# A Nanobody Against Holo-[Acyl-Carrier-Protein] Synthase

This site on bacterial holo-[acyl-carrier-protein] synthase poses a problem of mixed chemistry. Its helices place hydrophobic side chains beside charged ones, while a glycine-rich loop exposes polar backbone. A binder has to cover the greasy surface and also compensate any polar groups that it strips of water.

Target sequence: MILGIGTDILEIKRIKKVFNSEKKLSRIFTEKEIFKSKGKIESLAGYFSSKESFSKALGTGIGEISFKDIEIKNTSLGKPYIKSEKLDKKIKEVFETKNNKVHLSITHSKEYVVTMVIIEGEYK

Starting nanobody: QVQLQESGGGLVQAGGSLRLSCAASGSVSSFFVTGWYRQAPGKQREFVAISIEELITYAGSVKGRFTISRDNAKNTVYLQMNSLEPEDTAVYYCNVDLDGVKYWGQGTQVTVSA

Modelled complex:
């Protein structure tokens, strides 16, 4: 059963303007995310937009969980995903559910990134 | 150690305006991530607005009516609330992320009468 859906659209150049130093990057992105980006701003914009979509799908927003808690990872085939023990515990707390799954899709053009997160689970 | 002090809450009639302030004291280098949250009695705390410098996101229920801003020289975050509705009645909390550590204020009561 779908517990929450979040979407986000983000202008890529605004990310470059805000995240103009290593210190600012490290406040929002994990070391793994920064490394995987290879300095490509569209990758970082995708990660940031994904964090926003997750927080919207969860419904509590950023603040109780941090941006760094919402780490975008990749499968061996390069597909992005969100999974961690902390986020699973938070989903169970918010929705009172079990067996949760998080689905993530990222697409971008030259100027914009669009992401979607779907949280699904089973009521206890 | 950083401490946050909210102010500016109170009682206002529907359609009115309030400006909330959140002053940070202690070892504050600069605000990067700031936000406002609210909690009505018997409800979960909900997101109102968040700012990462010029990247600003509002909750749908307040978009177009509320404005988050900051004054880095005064280490203060603001929430301008216009066109207030009774449904905006809640305790409002500011939140800042300073060097990876999250700080919450103690809250300020906003009550909007019909």
């Amino acid at each position: 059963m779908i517990l929450g859906i979040g979407t986000d659209i983000l202008e890529i150049k605004r990310i470059k303007k805000v995240f103009n130093s290593e210190k600012k990057l490290s406040r929002i992105f994990t070391e793994k995310e920064i490394f995987k980006s290879k300095g490509k701003i569209e990758s970082l914009a995708g990660y940031f937009s994904s964090k926003e979509s997750f927080s919207k799908a969860l419904g509590t927003g950023i603040g109780e969980i941090s941006f760094k808690d919402i780490e975008i990872k990749n499968t061996s085939l390069g597909k992005p995903y969100i999974k961690s023990e902390k986020l699973d515990k938070k989903i169970k707390e918010v929705f009172e559910t079990k067996n949760n799954k998080v689905h993530l899709s990222i697409t971008h053009s030259k100027e914009y990134v669009v992401t979607m997160v779907i949280i699904e689970g089973e009521y206890k | 150690q950083v401490q946050l002090q909210e102010s500016g809450g109170g009682l206002v009639q529907a359609g009115g305006s309030l400006r909330l302030s959140c002053a940070a004291s202690g070892s504050v280098s600069s605000f990067f991530v700031t936000g406002w949250y609210r909690q009505a009695p018997g409800k979960q705390r909900e997101f109102v607005a968040i700012s990462i410098e010029e990247l600003i996101t509002y909750a749908g229920s307040v978009k177009g009516r509320f404005t988050i801003s900051r004054d880095n020289a005064k280490n203060t975050v603001y929430l301008q609330m216009n066109s207030l509705e009774p449904e905006d009645t809640a305790v409002y909390y500011c939140n800042v992320d300073l060097d990876g550590v999250k700080y919450w204020g103690q809250g300020t009561q906003v009550t909007v009468s019909a």

All structures and binding effects here are predictions from computer-built interfaces, not measurements. Residues are numbered sequentially along each chain, without an antibody numbering scheme. Each mutant is made from the working design, the best so far, and compared with it.

## The binding loops and the helical face

At the start, binder Phe32 in CDR1 lies against target Val18, Phe19, Lys24, Arg27 and Ile28. CDR2 covers the target's Phe48 and Phe67, while the framework and CDR3 meet the glycine-rich loop.

With Phe32→Leu and Asp99→Glu in place, the target is predicted to be engaged less well than by the starting design. Leucine keeps target Lys24, Arg27 and Ile28 but loses Val18 and Phe19, while either acid at binder position 99 only grazes the surface. Reduced hydrophobic coverage may outweigh small packing gains elsewhere, though the two changes are not separated.

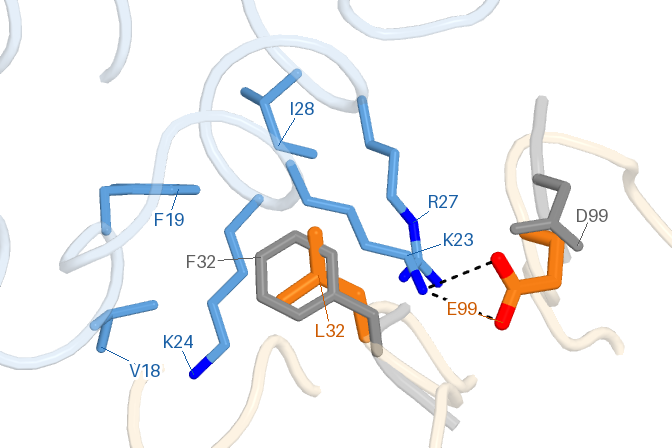
Phe32→Leu and Asp99→Glu near target Val18, Phe19 and Arg27, with old side chains gray, new ones orange and target residues blue. The close-ups each come from a single predicted structure, whose polar contacts are dashed; only those that persist from model to model count as bonds in the text.

When introduced together, Phe32→His, Asp97→Glu and Gly100→Arg impair predicted binding. They alter both the phenyl ring and the binder residue whose backbone hydrogen-bonds to target Arg27. The mutant cannot be placed reliably, so its contacts offer no explanation.

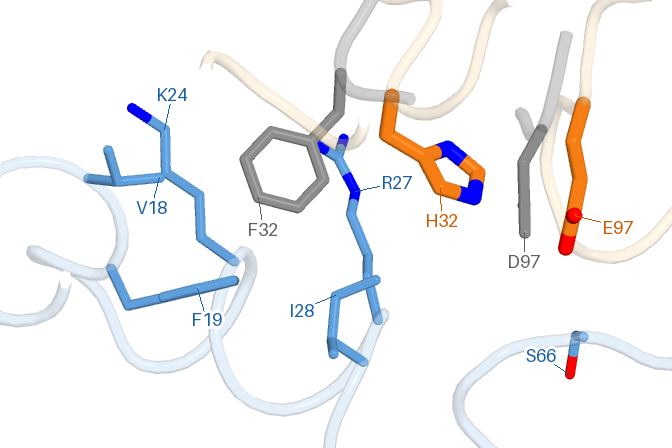
Phe32→His and Asp97→Glu, with target Phe19, Lys24, Arg27 and Ser66.

With Ile52→Val, the binder is expected to hold the target more firmly. Valine, one carbon smaller, still rests on target Phe48 and Phe67, and binder Glu54 gains a salt bridge to target Arg14. The smaller side chain may let CDR2 settle more comfortably. This mutant becomes the working design.

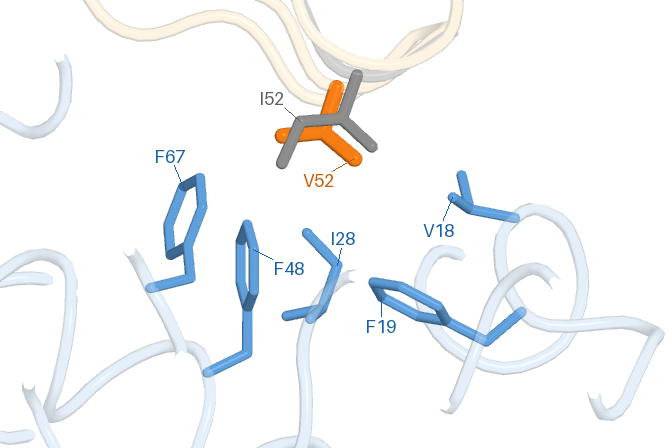
Ile52→Val among target Phe19, Phe48 and Phe67.

With Leu55→Ile in place, the binder appears in the model to roughly match the working design. Both isomers touch target Arg14, Val18 and Phe48, and some added packing along the glycine-rich loop brings no clear advantage. The working design keeps leucine.

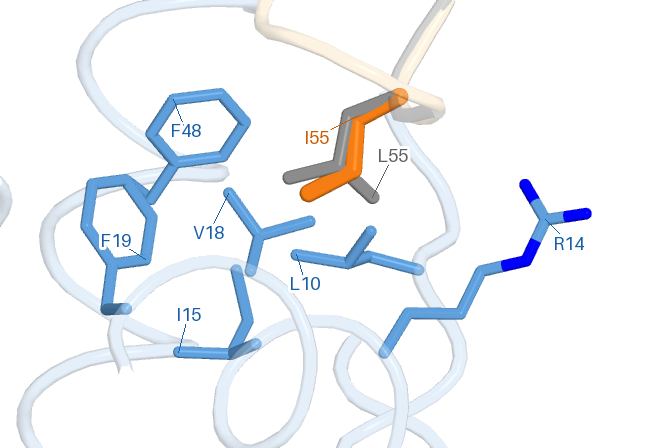
Leu55→Ile beside target Leu10, Arg14, Val18 and Phe48.

The next mutant, Glu53→Arg, is predicted to bind far more weakly than the working design. The glutamate lies against target Val18 and forms a salt bridge with target Lys24. No dependable pose emerges for the mutant, but replacing an ion pair with two neighbouring positive charges is a likely cause.

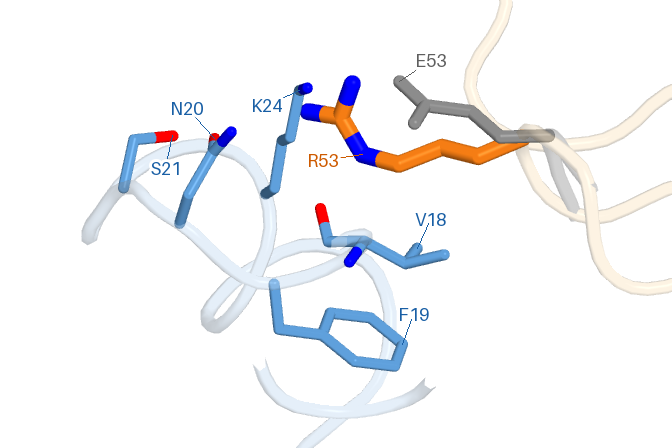
Glu53→Arg laid onto the earlier design's pose, near target Val18 and Lys24.

## The hydrophobic patch and its polar border

With Ile50→His and Leu98→Ile, the modelled target is engaged better than by the working design. Binder Ile50 only brushes target Gly61 and Ile62, whereas histidine hydrogen-bonds to target Glu52. Binder Tyr37 also gains contact with target Gly61, and position 98 stays marginal. The new hydrogen bond is a plausible contributor, but the gain belongs to the pair, and both changes are carried forward.

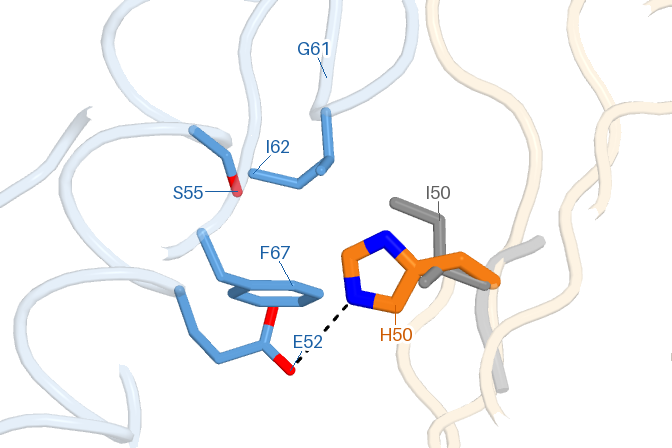
Ile50→His with target Glu52, Gly61 and Ile62.

Introduced into this binder, Val33→Ile, Leu55→Ile and Ile56→Thr improve computed binding. Binder Ile33 keeps target Phe67 and reaches Ile28 as well, while binder Ile55 adds target Leu10 to its partners. Position 56 makes no lasting contact before or after. Fuller hydrophobic coverage may explain the result, although Leu55→Ile alone was about neutral earlier. All three changes join the working design.

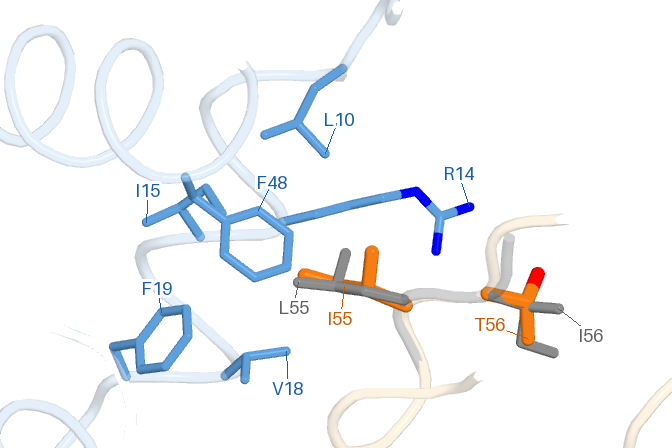
Leu55→Ile and Ile56→Thr, with target Leu10, Arg14, Val18 and Phe48.

With Phe32→His alone, the binder is predicted to hold the target less firmly. Histidine hydrogen-bonds to target Arg27 and lies against it, but gives up target Phe19, Lys24 and Ile28. Several framework contacts also disappear. One hydrogen bond seems a poor exchange for a nonpolar ring spanning four residues, a reminder that even lysine and arginine offer hydrocarbon stems for packing.

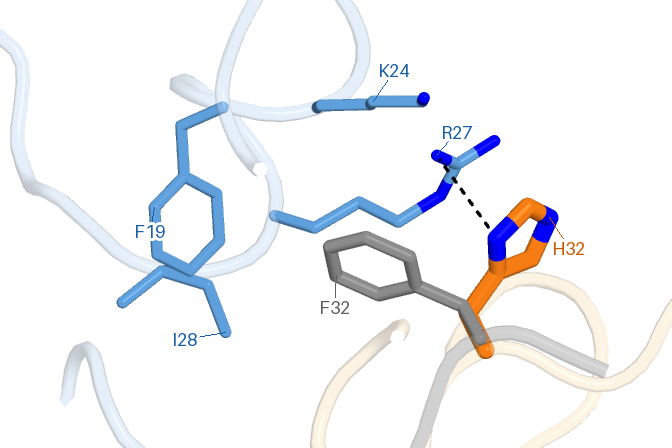
Phe32→His against target Phe19, Lys24, Arg27 and Ile28.

With Phe32→Trp, His50→Lys and Val52→Phe in place, the modelled binder falls far short of the working design. It finds no trustworthy placement on the target. Two larger rings may crowd the patch around target Phe19, and lysine may not reproduce histidine's bond to target Glu52, but no single change can be blamed.

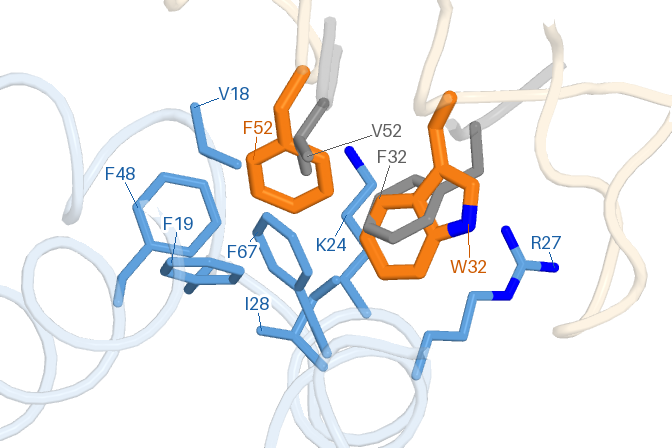
Val52→Phe and Phe32→Trp, with target Phe19, Ile28, Phe48 and Phe67.

The mutant combining Val52→Leu, Ile98→Met and Lys102→Asn is expected to bind more weakly. Leucine picks up target Val18 and Ile28 but leaves Phe67, and binder Ile33 loses its own contact with Ile28, suggesting competition for space. Asparagine lacks the lysine's hydrogen bond to the backbone of target Ile62, and methionine finds no steady partner. Binder Tyr37 also releases target Gly63, so the cost may be spread across both patch and loop.

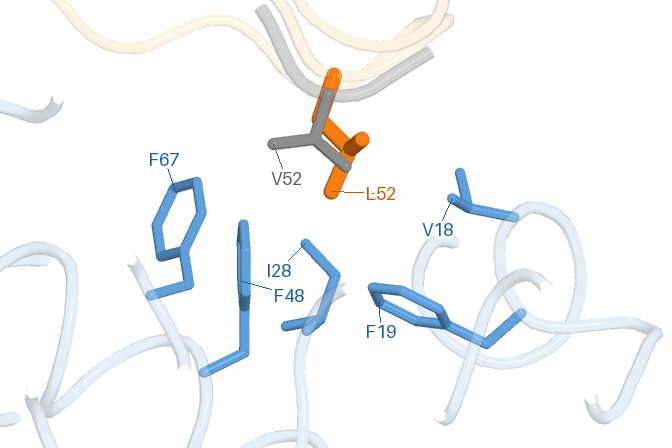
Val52→Leu among target Val18, Phe19, Ile28, Phe48 and Phe67.

With His50→Arg in place, predicted engagement of the target is far worse. Locally the exchange looks attractive: arginine forms a salt bridge with target Glu52, hydrogen-bonds to Ser55 and touches Ile62 and Phe67. Elsewhere, however, binder Tyr37, Gln44 and Val52 lose contacts with target Ile62, Val94 and Phe19, respectively. The long side chain may win its own contacts by unseating the rest of the binder.

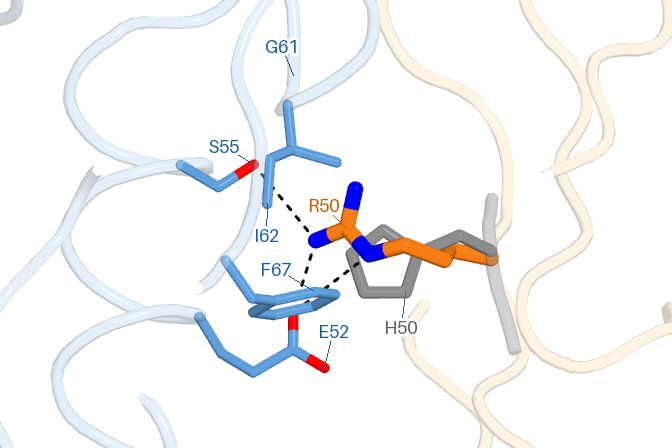
His50→Arg beside target Glu52, Ser55, Ile62 and Phe67.

When made together, Ile33→Thr, Thr57→Ala and Ile98→Leu weaken computed binding. The smaller, more polar Thr33 scarcely reaches target Ile28 and Phe67. Alanine loses the hydrogen bond from binder Thr57 to target Glu52, along with close packing on Glu52 and Lys56. Position 98 remains peripheral, and binder Tyr37 loses its bond to target Ile62. Any of these losses could contribute.

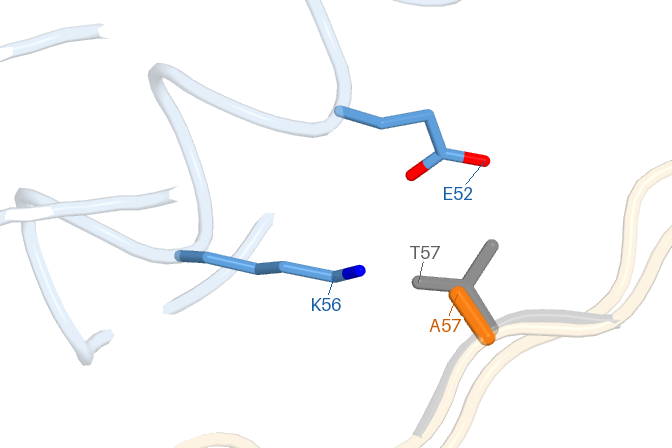
Thr57→Ala next to target Glu52 and Lys56.

## The basic rim and the glycine-rich loop

With Asp97→Arg, the binder is predicted to grip the target less firmly. In the working design, the aspartate forms a salt bridge with target Arg27. Arginine instead hydrogen-bonds to the backbone of target Ile62 and Ile65, and binder Lys102 shifts along the loop. These bonds apparently fail to repay the lost ion pair.

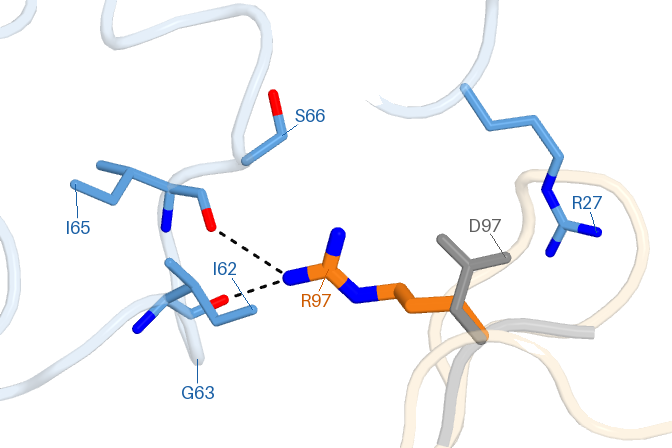
Asp97→Arg with target Arg27, Ile62 and Ile65.

With Glu54→Gln in place, the binder appears about equal to the working design in predicted affinity. By this stage the glutamate simply rests on target Val18, without its earlier salt bridge, and glutamine instead makes a backbone hydrogen bond to target Arg14. The charge seems dispensable here, but the change is not adopted.

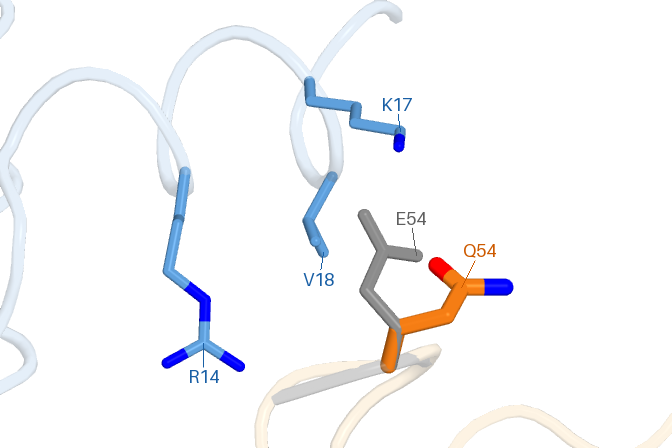
Glu54→Gln near target Arg14, Lys17 and Val18.

A mutant carrying Asn95→Thr, Ile98→Trp and Lys102→Tyr is computed to bind more weakly. Tyrosine lies on target Ile62 and Gly63 but lacks the lysine's hydrogen bond to the loop backbone, and binder Tyr37 loses its hold on Gly63. Positions 95 and 98 make little contact in either form. Lost hydrogen bonding to the loop is a reasonable explanation, despite a few new contacts elsewhere.

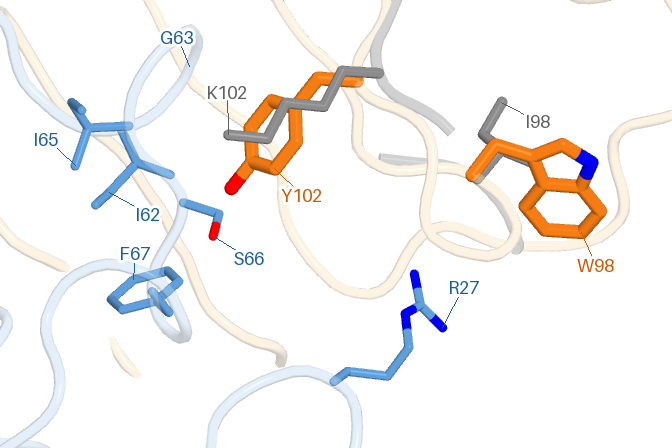
Lys102→Tyr and Ile98→Trp, with target Arg27, Ile62, Gly63 and Ser66.

With Asp97→Tyr, the target is expected to be engaged less well than by the working design. Tyrosine hydrogen-bonds to the backbone of target Ile62, and binder Lys102 gains a bond to target Gly63, but the salt bridge to target Arg27 is gone. Since both a neutral and a positive replacement fall short, the negative charge probably matters, although both are also bulkier than aspartate.

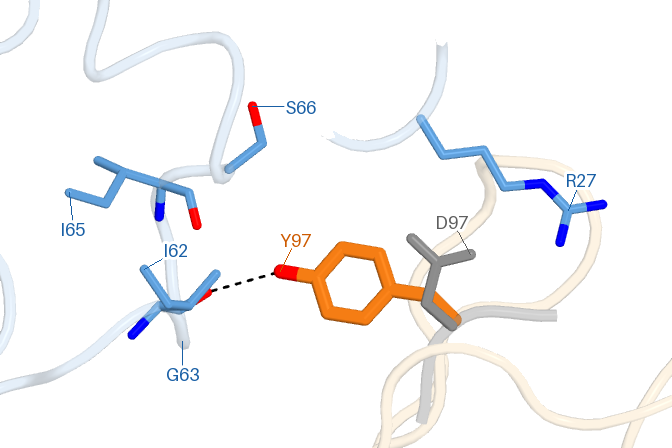
Asp97→Tyr with target Arg27, Ile62 and Gly63.

## The interface as a whole

The best design carries Val33→Ile, Ile50→His, Ile52→Val, Leu55→Ile, Ile56→Thr and Leu98→Ile. It is predicted to bind far better than the starting nanobody, and its interface is modelled with confidence.

Final sequence: QVQLQESGGGLVQAGGSLRLSCAASGSVSSFFITGWYRQAPGKQREFVAHSVEEITTYAGSVKGRFTISRDNAKNTVYLQMNSLEPEDTAVYYCNVDIDGVKYWGQGTQVTVSA

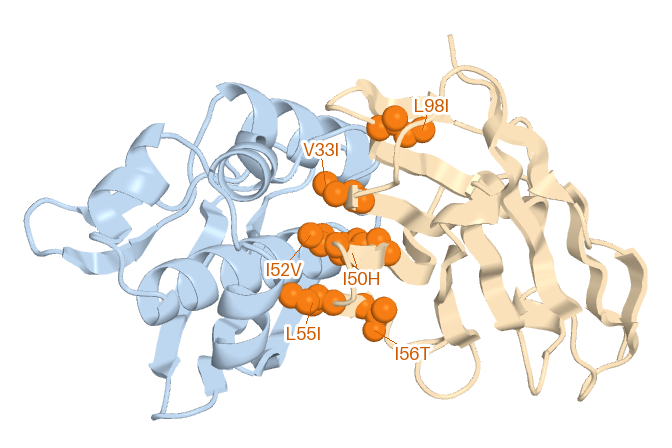
The final complex, with the target pale blue, the binder pale orange and side chains that differ from the start as orange spheres.

On the hydrophobic patch, the predictions favor a binder with phenylalanine at 32 and compact, branched side chains nearby: Ile33, Val52 and isoleucine or leucine at 55. Around the patch, they favor matched polar partners, with binder His50 and Thr57 hydrogen-bonding to target Glu52, and binder Glu53 and Asp97 pairing with target Lys24 and Arg27. Along the glycine-rich loop, they favor side chains that bond to the backbone, as binder Tyr37 and Lys102 do. Binder position 54 tolerates a neutral amide, while 56 and 98 make little direct contact.

The predictions argue against replacing the acids at 53 and 97, putting arginine at 50 or trading Phe32 for histidine. Less certainly, because the changes came in groups, they disfavor extra bulk at 52 and the loss of Lys102. A new local contact is best judged by what it costs the rest of the interface.